# Designing an antibody Fv against a TIGR02391 family protein

The target is a TIGR02391 family protein from Actinomycetes.

Target sequence: MIELPPRTAPVRRLSFEGLHPAVAEASADLFADGHFSRAVNEAFKLIEVRVRDLLGSETSGTKLMDEAFGGKAPRLNIPGHEGRSGQDEQTGFHAIFRGAMLGICNPGAHELVVEQDAQEALEYVALASLLHRRLDSSTAES

Starting Fv, numbered sequentially along each chain: VH: QVQLQESGPGLVKPSETLSLTCTVSGGSINVGYVFWTWIRQSPGKGLEWIGHIDYRGRTHYNPSLKSRLTISIDTSKTQFSLKLSSVTAADTAIYYCVRRLLIGSKQIWGQGTMVTVSS VL: DIQMTQSPSSLSASVGDRVTITCQASQDIRDDLNWYQQKPGKAPKLLIYDASYLRTGVPSRFSGSGSGTDFTFTISSLQPEDIATYFCQHTGLRYHAFGGGTKVEIK

Here is the predicted structure of the unmutated complex.
Amino acid sequence: MIELPPRTAPVRRLSFEGLHPAVAEASADLFADGHFSRAVNEAFKLIEVRVRDLLGSETSGTKLMDEAFGGKAPRLNIPGHEGRSGQDEQTGFHAIFRGAMLGICNPGAHELVVEQDAQEALEYVALASLLHRRLDSSTAES
Amino acid sequence: QVQLQESGPGLVKPSETLSLTCTVSGGSINVGYVFWTWIRQSPGKGLEWIGHIDYRGRTHYNPSLKSRLTISIDTSKTQFSLKLSSVTAADTAIYYCVRRLLIGSKQIWGQGTMVTVSS
Amino acid sequence: DIQMTQSPSSLSASVGDRVTITCQASQDIRDDLNWYQQKPGKAPKLLIYDASYLRTGVPSRFSGSGSGTDFTFTISSLQPEDIATYFCQHTGLRYHAFGGGTKVEIK
Repeated sequence: MIELPPRTAPVRRLSFEGLHPAVAEASADLFADGHFSRAVNEAFKLIEVRVRDLLGSETSGTKLMDEAFGGKAPRLNIPGHEGRSGQDEQTGFHAIFRGAMLGICNPGAHELVVEQDAQEALEYVALASLLHRRLDSSTAES
Repeated sequence: QVQLQESGPGLVKPSETLSLTCTVSGGSINVGYVFWTWIRQSPGKGLEWIGHIDYRGRTHYNPSLKSRLTISIDTSKTQFSLKLSSVTAADTAIYYCVRRLLIGSKQIWGQGTMVTVSS
Repeated sequence: DIQMTQSPSSLSASVGDRVTITCQASQDIRDDLNWYQQKPGKAPKLLIYDASYLRTGVPSRFSGSGSGTDFTFTISSLQPEDIATYFCQHTGLRYHAFGGGTKVEIK
């Protein structure tokens, strides 16, 4: 039995450096001022507004994400493999975007982020960073 | 590090078209999380949002100006522009270009350029 | 269309006074409101975003409050360098509206 090597990057330390610049611009100052819940909320609110702008839609929240990523002919397509693997990636990210709006970007979701926990707040912001990168690479259907 | 610079004629005759360009330096204009924005300020009306454009060319215009207004973006030149037709003395103002996030607090303003509409 | 009604249009106060400026939106804008300071010959400077959050580096004597339609900007103790015109702004995706401004002077 060969012992698995440790990961090459320090996983105990996160920072805004290396994250998508959209989350740094939205949230870094709020985070530095100790407004952790607000910093998380702004990072995810920017995702929602980006999607709304990409679609030119009047909808919000989970309905917006269903309009964007759901259905047989999604309006925004996440790049992936052809065939079933690509379909699973699209379905998976649709669920992730939808869940982020419901559970994180909801005004009543304040209990998901502890104001005293800067590390957990950065983990939420890192998730937002991933979603911003998925949006950068997404393609729109006409 | 991103900087914005307005350019264009400072004097425009009534009924003609006001045309301004904002040159963006120190960064890309092809950025999916900002609005490239025009704002003006006049003694009579104060600050007035003119409109904005995103990197894909989608625009939103102030309804009071919409019928005379075109904002466009040229990613190859790293510029966005404003055209306002049929100008009058009421269009005399300082014109600012602004890079702002779709939401939140981050904004980068140009220095502003004075445009006078006069015979 | 959203209109912002800002009052007063001007005020005069002594150093150390509490200064209060209000903005009223024509419809519910939640907390999507900014406050700006502008000195002559300069572009507006953002002080407060999302109704109540101070931008980094802004003195703590500045504050904002409100949500929905009624918003308040306060300078807790007016200083000579606070002579300026102050503006509120609604920041929406499809439309932005500025208040008419409040000129603040020292007596």

Every structure and binding outcome here comes from prediction, not measurement.

## Heavy-chain loops and the target's acidic residues

Heavy-chain G32 hydrogen-bonds through its backbone to target R50, heavy-chain F35 and R58 contact target D53, and heavy-chain K106 salt-bridges target D29. Which way does predicted affinity move with heavy-chain G32A/F35Y/R58N/K106Q?

Result: Downward. The new tyrosine hydrogen-bonds to target D53, but the other three positions lose their polar bonds, which probably outweighs that gain. The starting design remains the parent, the best so far and the base for further substitutions.

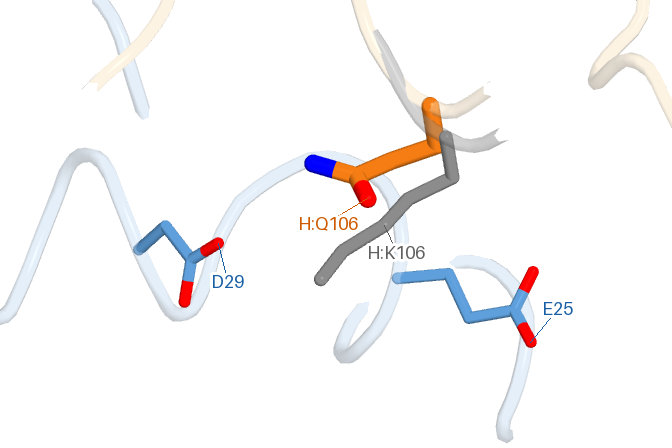
Heavy-chain K106Q, with the old side chain gray, the new one orange, and target E25 and D29 blue. In every panel, a dashed line is a polar contact in that particular model; the description keeps to bonds found in a majority of the models.

Heavy-chain Y33 lies against target H20, P21, A22, E25, L46 and R50, while heavy-chain K106 pairs with target D29. Where does heavy-chain Y33H/K106R belong: stronger predicted binder, weaker, or no change?

Result: No change, so the parent stays. Histidine touches fewer residues but hydrogen-bonds to target E25, and arginine keeps the salt bridge. Preserving a ring and a positive charge seems sufficient.

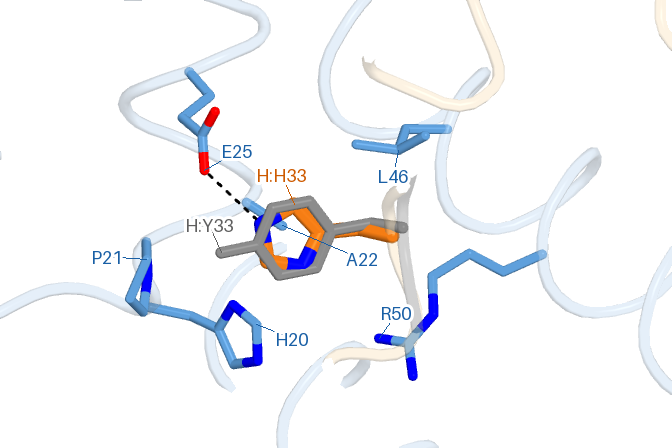
Heavy-chain Y33H with target H20, P21, A22, E25, L46 and R50.

## The CDR-H3 tip and light-chain flanks

Heavy-chain G32 bonds to target R50, and heavy-chain I103 rests on target E42, K45, L46 and V49. Light-chain Y53 and L93 meet target R38 and R52, respectively. Is heavy-chain G32L/I103V with light-chain Y53W/L93Y predicted to strengthen or weaken binding?

Result: Predicted to weaken it greatly. The backbone bond and the contact with target E42 disappear, and heavy-chain Y33 changes partners. Leucine may disturb CDR-H1, though no substitution is isolated.

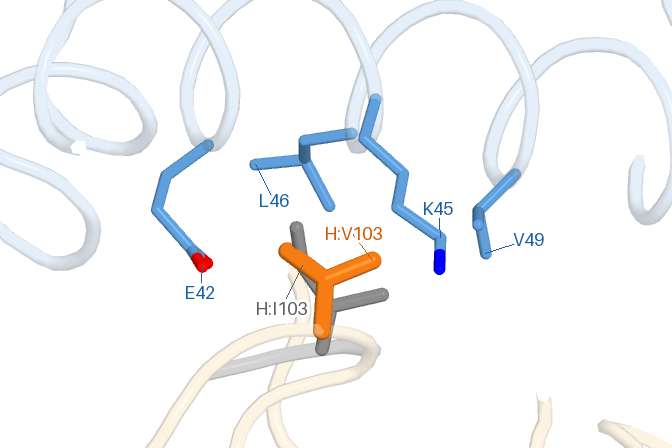
Heavy-chain I103V with target E42, K45, L46 and V49.

In the parent, light-chain Y53 leans on target R38 and light-chain L93 on target R52. Where does predicted affinity go with light-chain Y53Q/L93Y?

Result: It stays about level, and the parent is retained. Glutamine only grazes target R38, while the new tyrosine adds a hydrogen bond to target D53. Loss and gain may cancel.

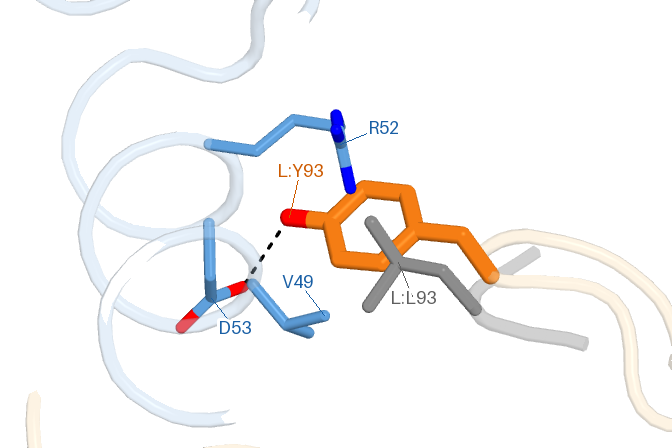
Light-chain L93Y with target V49, R52 and D53.

## Around target D53, D29 and E25

Heavy-chain D54 sits near the like-charged target D53, and heavy-chain R56 touches target L54. Heavy-chain V31 and S105 make no lasting contact. Is heavy-chain V31I/D54N/R56M/S105R a stronger predicted binder, a weaker one, or unchanged?

Result: Stronger, and this design becomes the parent. Asparagine hydrogen-bonds to target D53. Arginine salt-bridges target D29, bonds to the backbone of target A26 and lies against target L30. Relieving repulsion and adding a complementary charge probably help, although all four substitutions share the outcome.

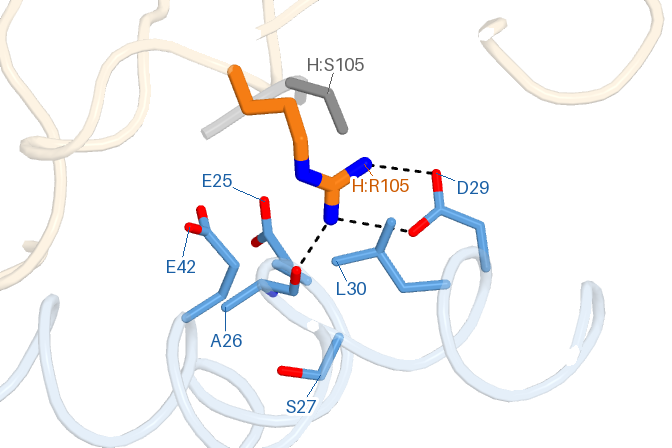
Heavy-chain S105R with target E25, A26, S27, D29, L30 and E42.

Heavy-chain Y33 covers the patch around target P21, and heavy-chain L101 touches target E25. Should we expect heavy-chain Y33T/L101K to strengthen or weaken binding?

Result: Predicted to weaken it sharply, with no reliable placement of the antibody. Threonine may be too small to replace the ring, and lysine may suit leucine's packing role poorly.

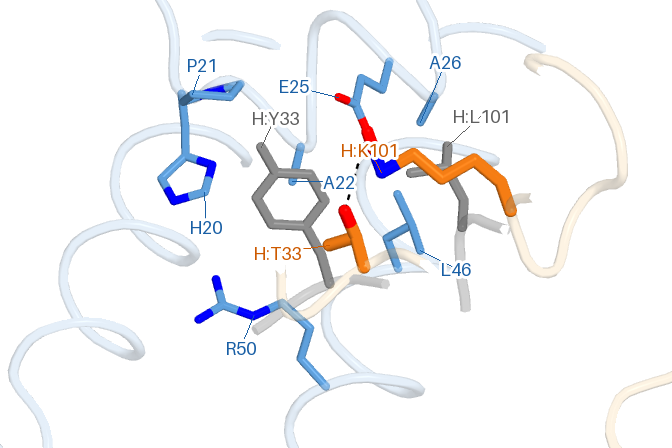
Heavy-chain Y33T/L101K with target H20, P21, A22, E25, A26, L46 and R50.

## The light-chain periphery

Neither light-chain R30 nor R55 touches the target consistently. In which direction does predicted affinity move with light-chain R30K/R55Q?

Result: Upward, and both substitutions carry forward. Neither new residue makes steady contact either. Packing shifts elsewhere, with heavy-chain L102 meeting target L46 and light-chain T56 meeting target D29, but the contacts offer no clear explanation.

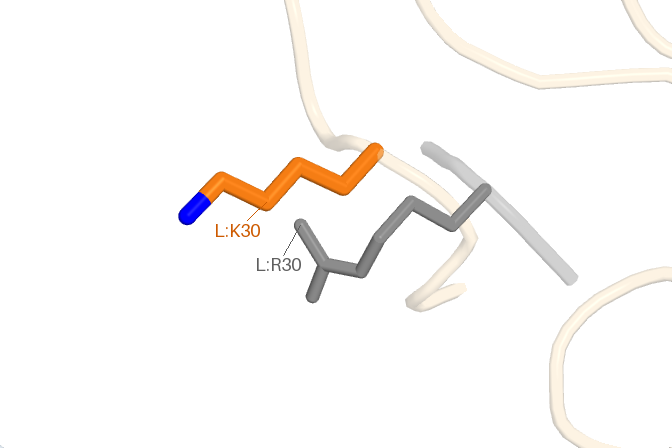
Light-chain R30K, with no target residue near enough to draw.

## CDR-H1, CDR-H3 and their neighbours

Heavy-chain Y33 now hydrogen-bonds to target E25 besides covering its patch, and heavy-chain L101 rests on target E25 and A26. Which bin fits heavy-chain Y33R/L101V: stronger, weaker, or unchanged predicted binding?

Result: Much weaker, and the bound arrangement is uncertain. Flexible arginine and shorter valine plausibly fail to reproduce the parent's packing.

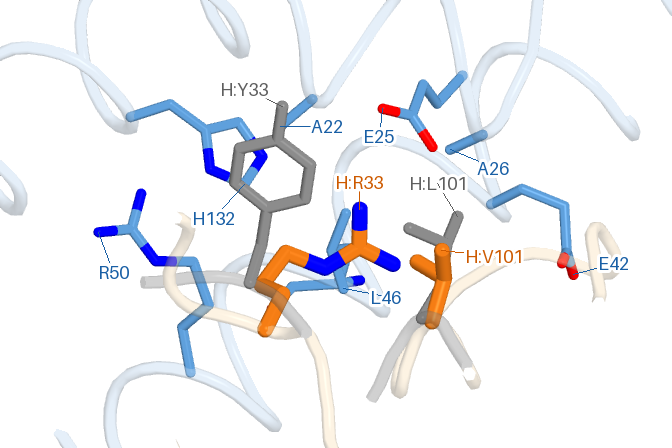
Heavy-chain Y33R/L101V laid onto the parent's pose, with target A22, E25, A26, E42, L46, R50 and H132.

Heavy-chain G32 bonds to target R50, and heavy-chain L102 lies across target L46, V49 and R50. Is heavy-chain G32R/L102I predicted to strengthen or weaken binding?

Result: Neither, so the parent stands. Isoleucine keeps leucine's partners. Arginine gives up the backbone bond and approaches the like-charged target R50, but its salt bridge to target D136 may compensate.

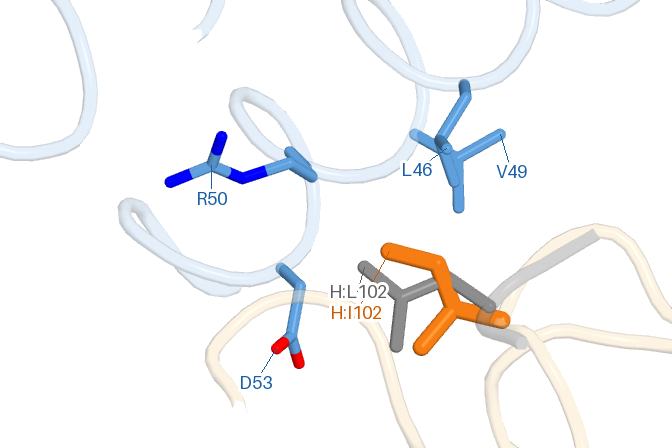
Heavy-chain L102I with target L46, V49, R50 and D53.

Heavy-chain Y33 spreads over the target P21 patch, whereas light-chain Y49, in the framework, only brushes target L30 and R38. Which way does predicted affinity go with heavy-chain Y33S and light-chain Y49S?

Result: Steeply downward, leaving no trustworthy pose. Every design so far lacking a ring at heavy-chain 33 fares badly, which suggests the ring matters, though each carries a second substitution.

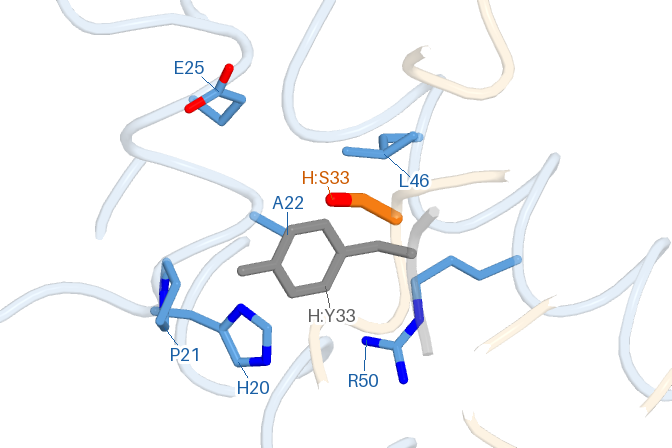
Heavy-chain Y33S with target H20, P21, A22, E25, L46 and R50.

## Along the target helix from E42 to L54

Heavy-chain G32, M56 and L102 contact target R50, L54 and the surface around V49, respectively. Light-chain D50 salt-bridges target K45, near target E42. Is heavy-chain G32V/M56F/L102W with light-chain D50K predicted to bind more strongly, more weakly, or equally?

Result: Far more weakly, with no dependable model of the complex. Tryptophan may crowd the helix, and lysine may repel target K45.

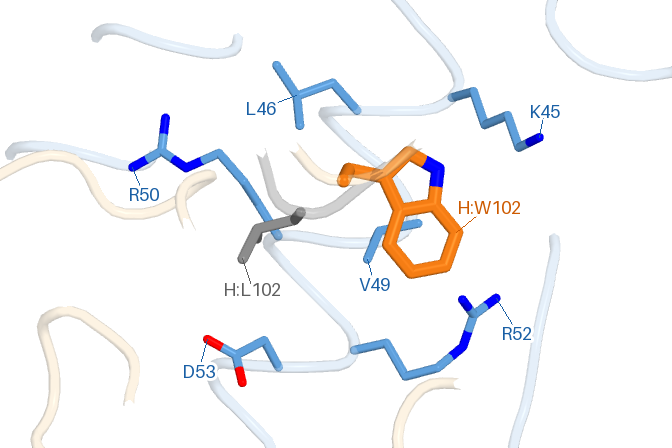
Heavy-chain L102W laid onto the parent's pose, with target K45, L46, V49, R50, R52 and D53.

Heavy-chain L102 sits against the helix, while heavy-chain R105 salt-bridges target D29 and E42. Is heavy-chain L102W/R105K expected to strengthen or weaken binding?

Result: Predicted to weaken it greatly, again without a credible pose. The recurring tryptophan points to excess bulk, but lysine may also fail to match arginine's spread of bonds.

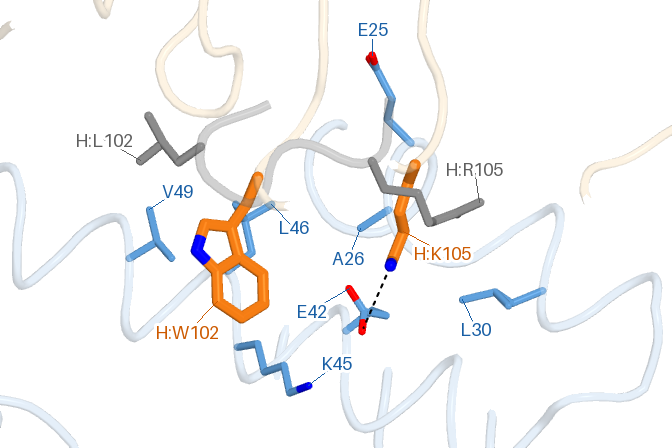
Heavy-chain L102W/R105K with target E25, A26, L30, E42, K45, L46 and V49.

Heavy-chain R99 pairs with target E25, and light-chain D50 with target K45. Where does predicted affinity move with heavy-chain R99I and light-chain D50S?

Result: Far downward. Neither replacement holds a contact, and heavy-chain G32 loses its bond to target R50. Removing both salt bridges is the likely cause, though their separate costs are unknown.

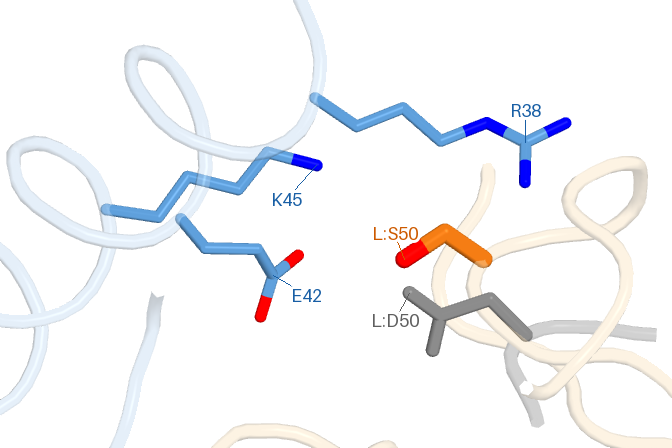
Light-chain D50S with target R38, E42 and K45.

Heavy-chain R58 hydrogen-bonds to the backbone of target D53, and heavy-chain L101 contacts target E25 and A26. How would you class heavy-chain R58N/L101S: stronger predicted binder, weaker, or no change?

Result: Weaker. Asparagine loses the bond, serine only skims the target, and heavy-chain L102 and I103 each lose a hydrophobic contact. The shorter side chains probably lack the necessary reach.

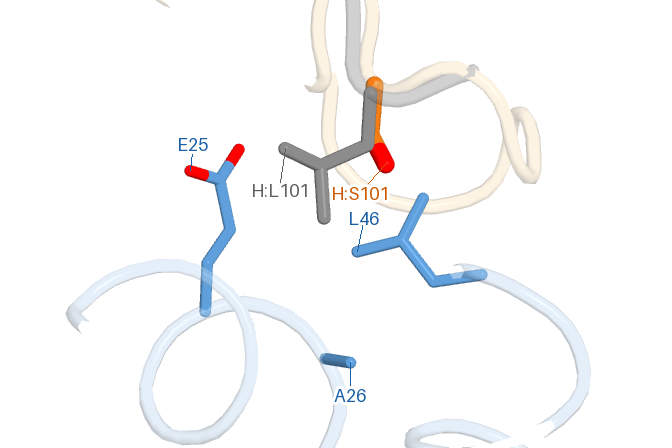
Heavy-chain L101S with target E25, A26 and L46.

Heavy-chain I103 touches target E42, K45, L46 and V49, while light-chain H96 has no steady target partner. Is heavy-chain I103T with light-chain H96S predicted to strengthen or weaken binding?

Result: Predicted to strengthen it, and both substitutions are kept. Threonine retains all those partners except target E42, against which heavy-chain R105 now packs. Heavy-chain L101 also reaches target L46. A small polar residue may suit this partly charged surface, but the light-chain serine could contribute indirectly.

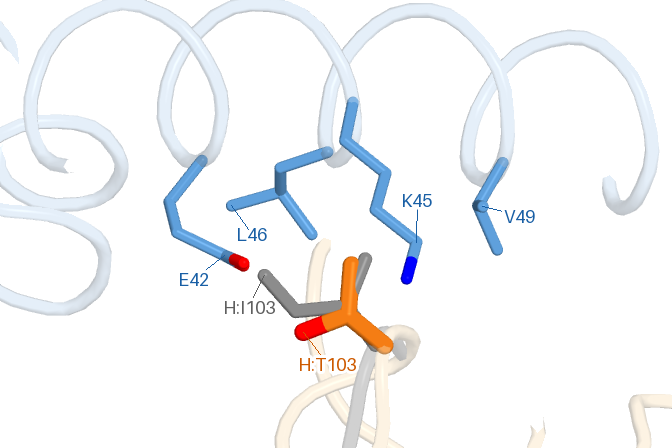
Heavy-chain I103T with target E42, K45, L46 and V49.

## The whole interface

The best design carries heavy-chain V31I/D54N/R56M/I103T/S105R and light-chain R30K/R55Q/H96S. Its interface is confidently modelled, and its predicted binding is far better than the starting design's.

Final Fv: VH: QVQLQESGPGLVKPSETLSLTCTVSGGSINIGYVFWTWIRQSPGKGLEWIGHINYMGRTHYNPSLKSRLTISIDTSKTQFSLKLSSVTAADTAIYYCVRRLLTGRKQIWGQGTMVTVSS VL: DIQMTQSPSSLSASVGDRVTITCQASQDIKDDLNWYQQKPGKAPKLLIYDASYLQTGVPSRFSGSGSGTDFTFTISSLQPEDIATYFCQHTGLRYSAFGGGTKVEIK

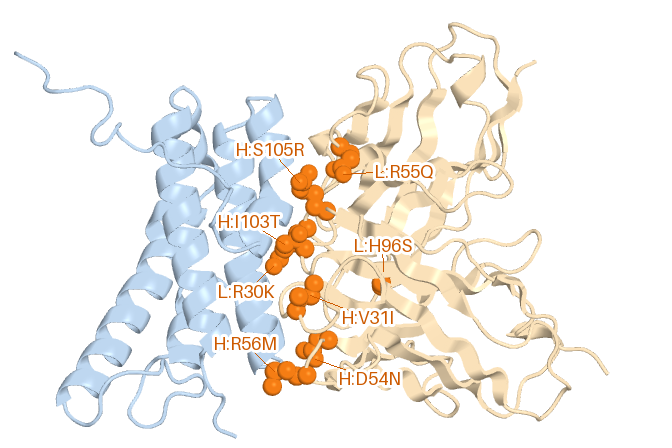
The final complex, with the target pale blue, the binder pale orange, and side chains that differ from the start as orange spheres.

What does this target want? The predictions favor complementary charges: heavy-chain R99 facing target E25, heavy-chain R105 and a positive residue at 106 facing target D29, and light-chain D50 facing target K45. Beside target D53, they favor a neutral hydrogen-bonding residue at heavy-chain 54.

For packing, they favor a ring at heavy-chain 33, leucine at heavy-chain 101, and leucine or isoleucine at heavy-chain 102. Threonine suits heavy-chain 103, at least alongside light-chain S96.

Because substitutions come in groups, these preferences remain inferences. With that caution, the predictions argue against removing the ring at heavy-chain 33, shrinking heavy-chain 101, placing tryptophan at heavy-chain 102, or giving up the salt bridges to target E25 and K45 together.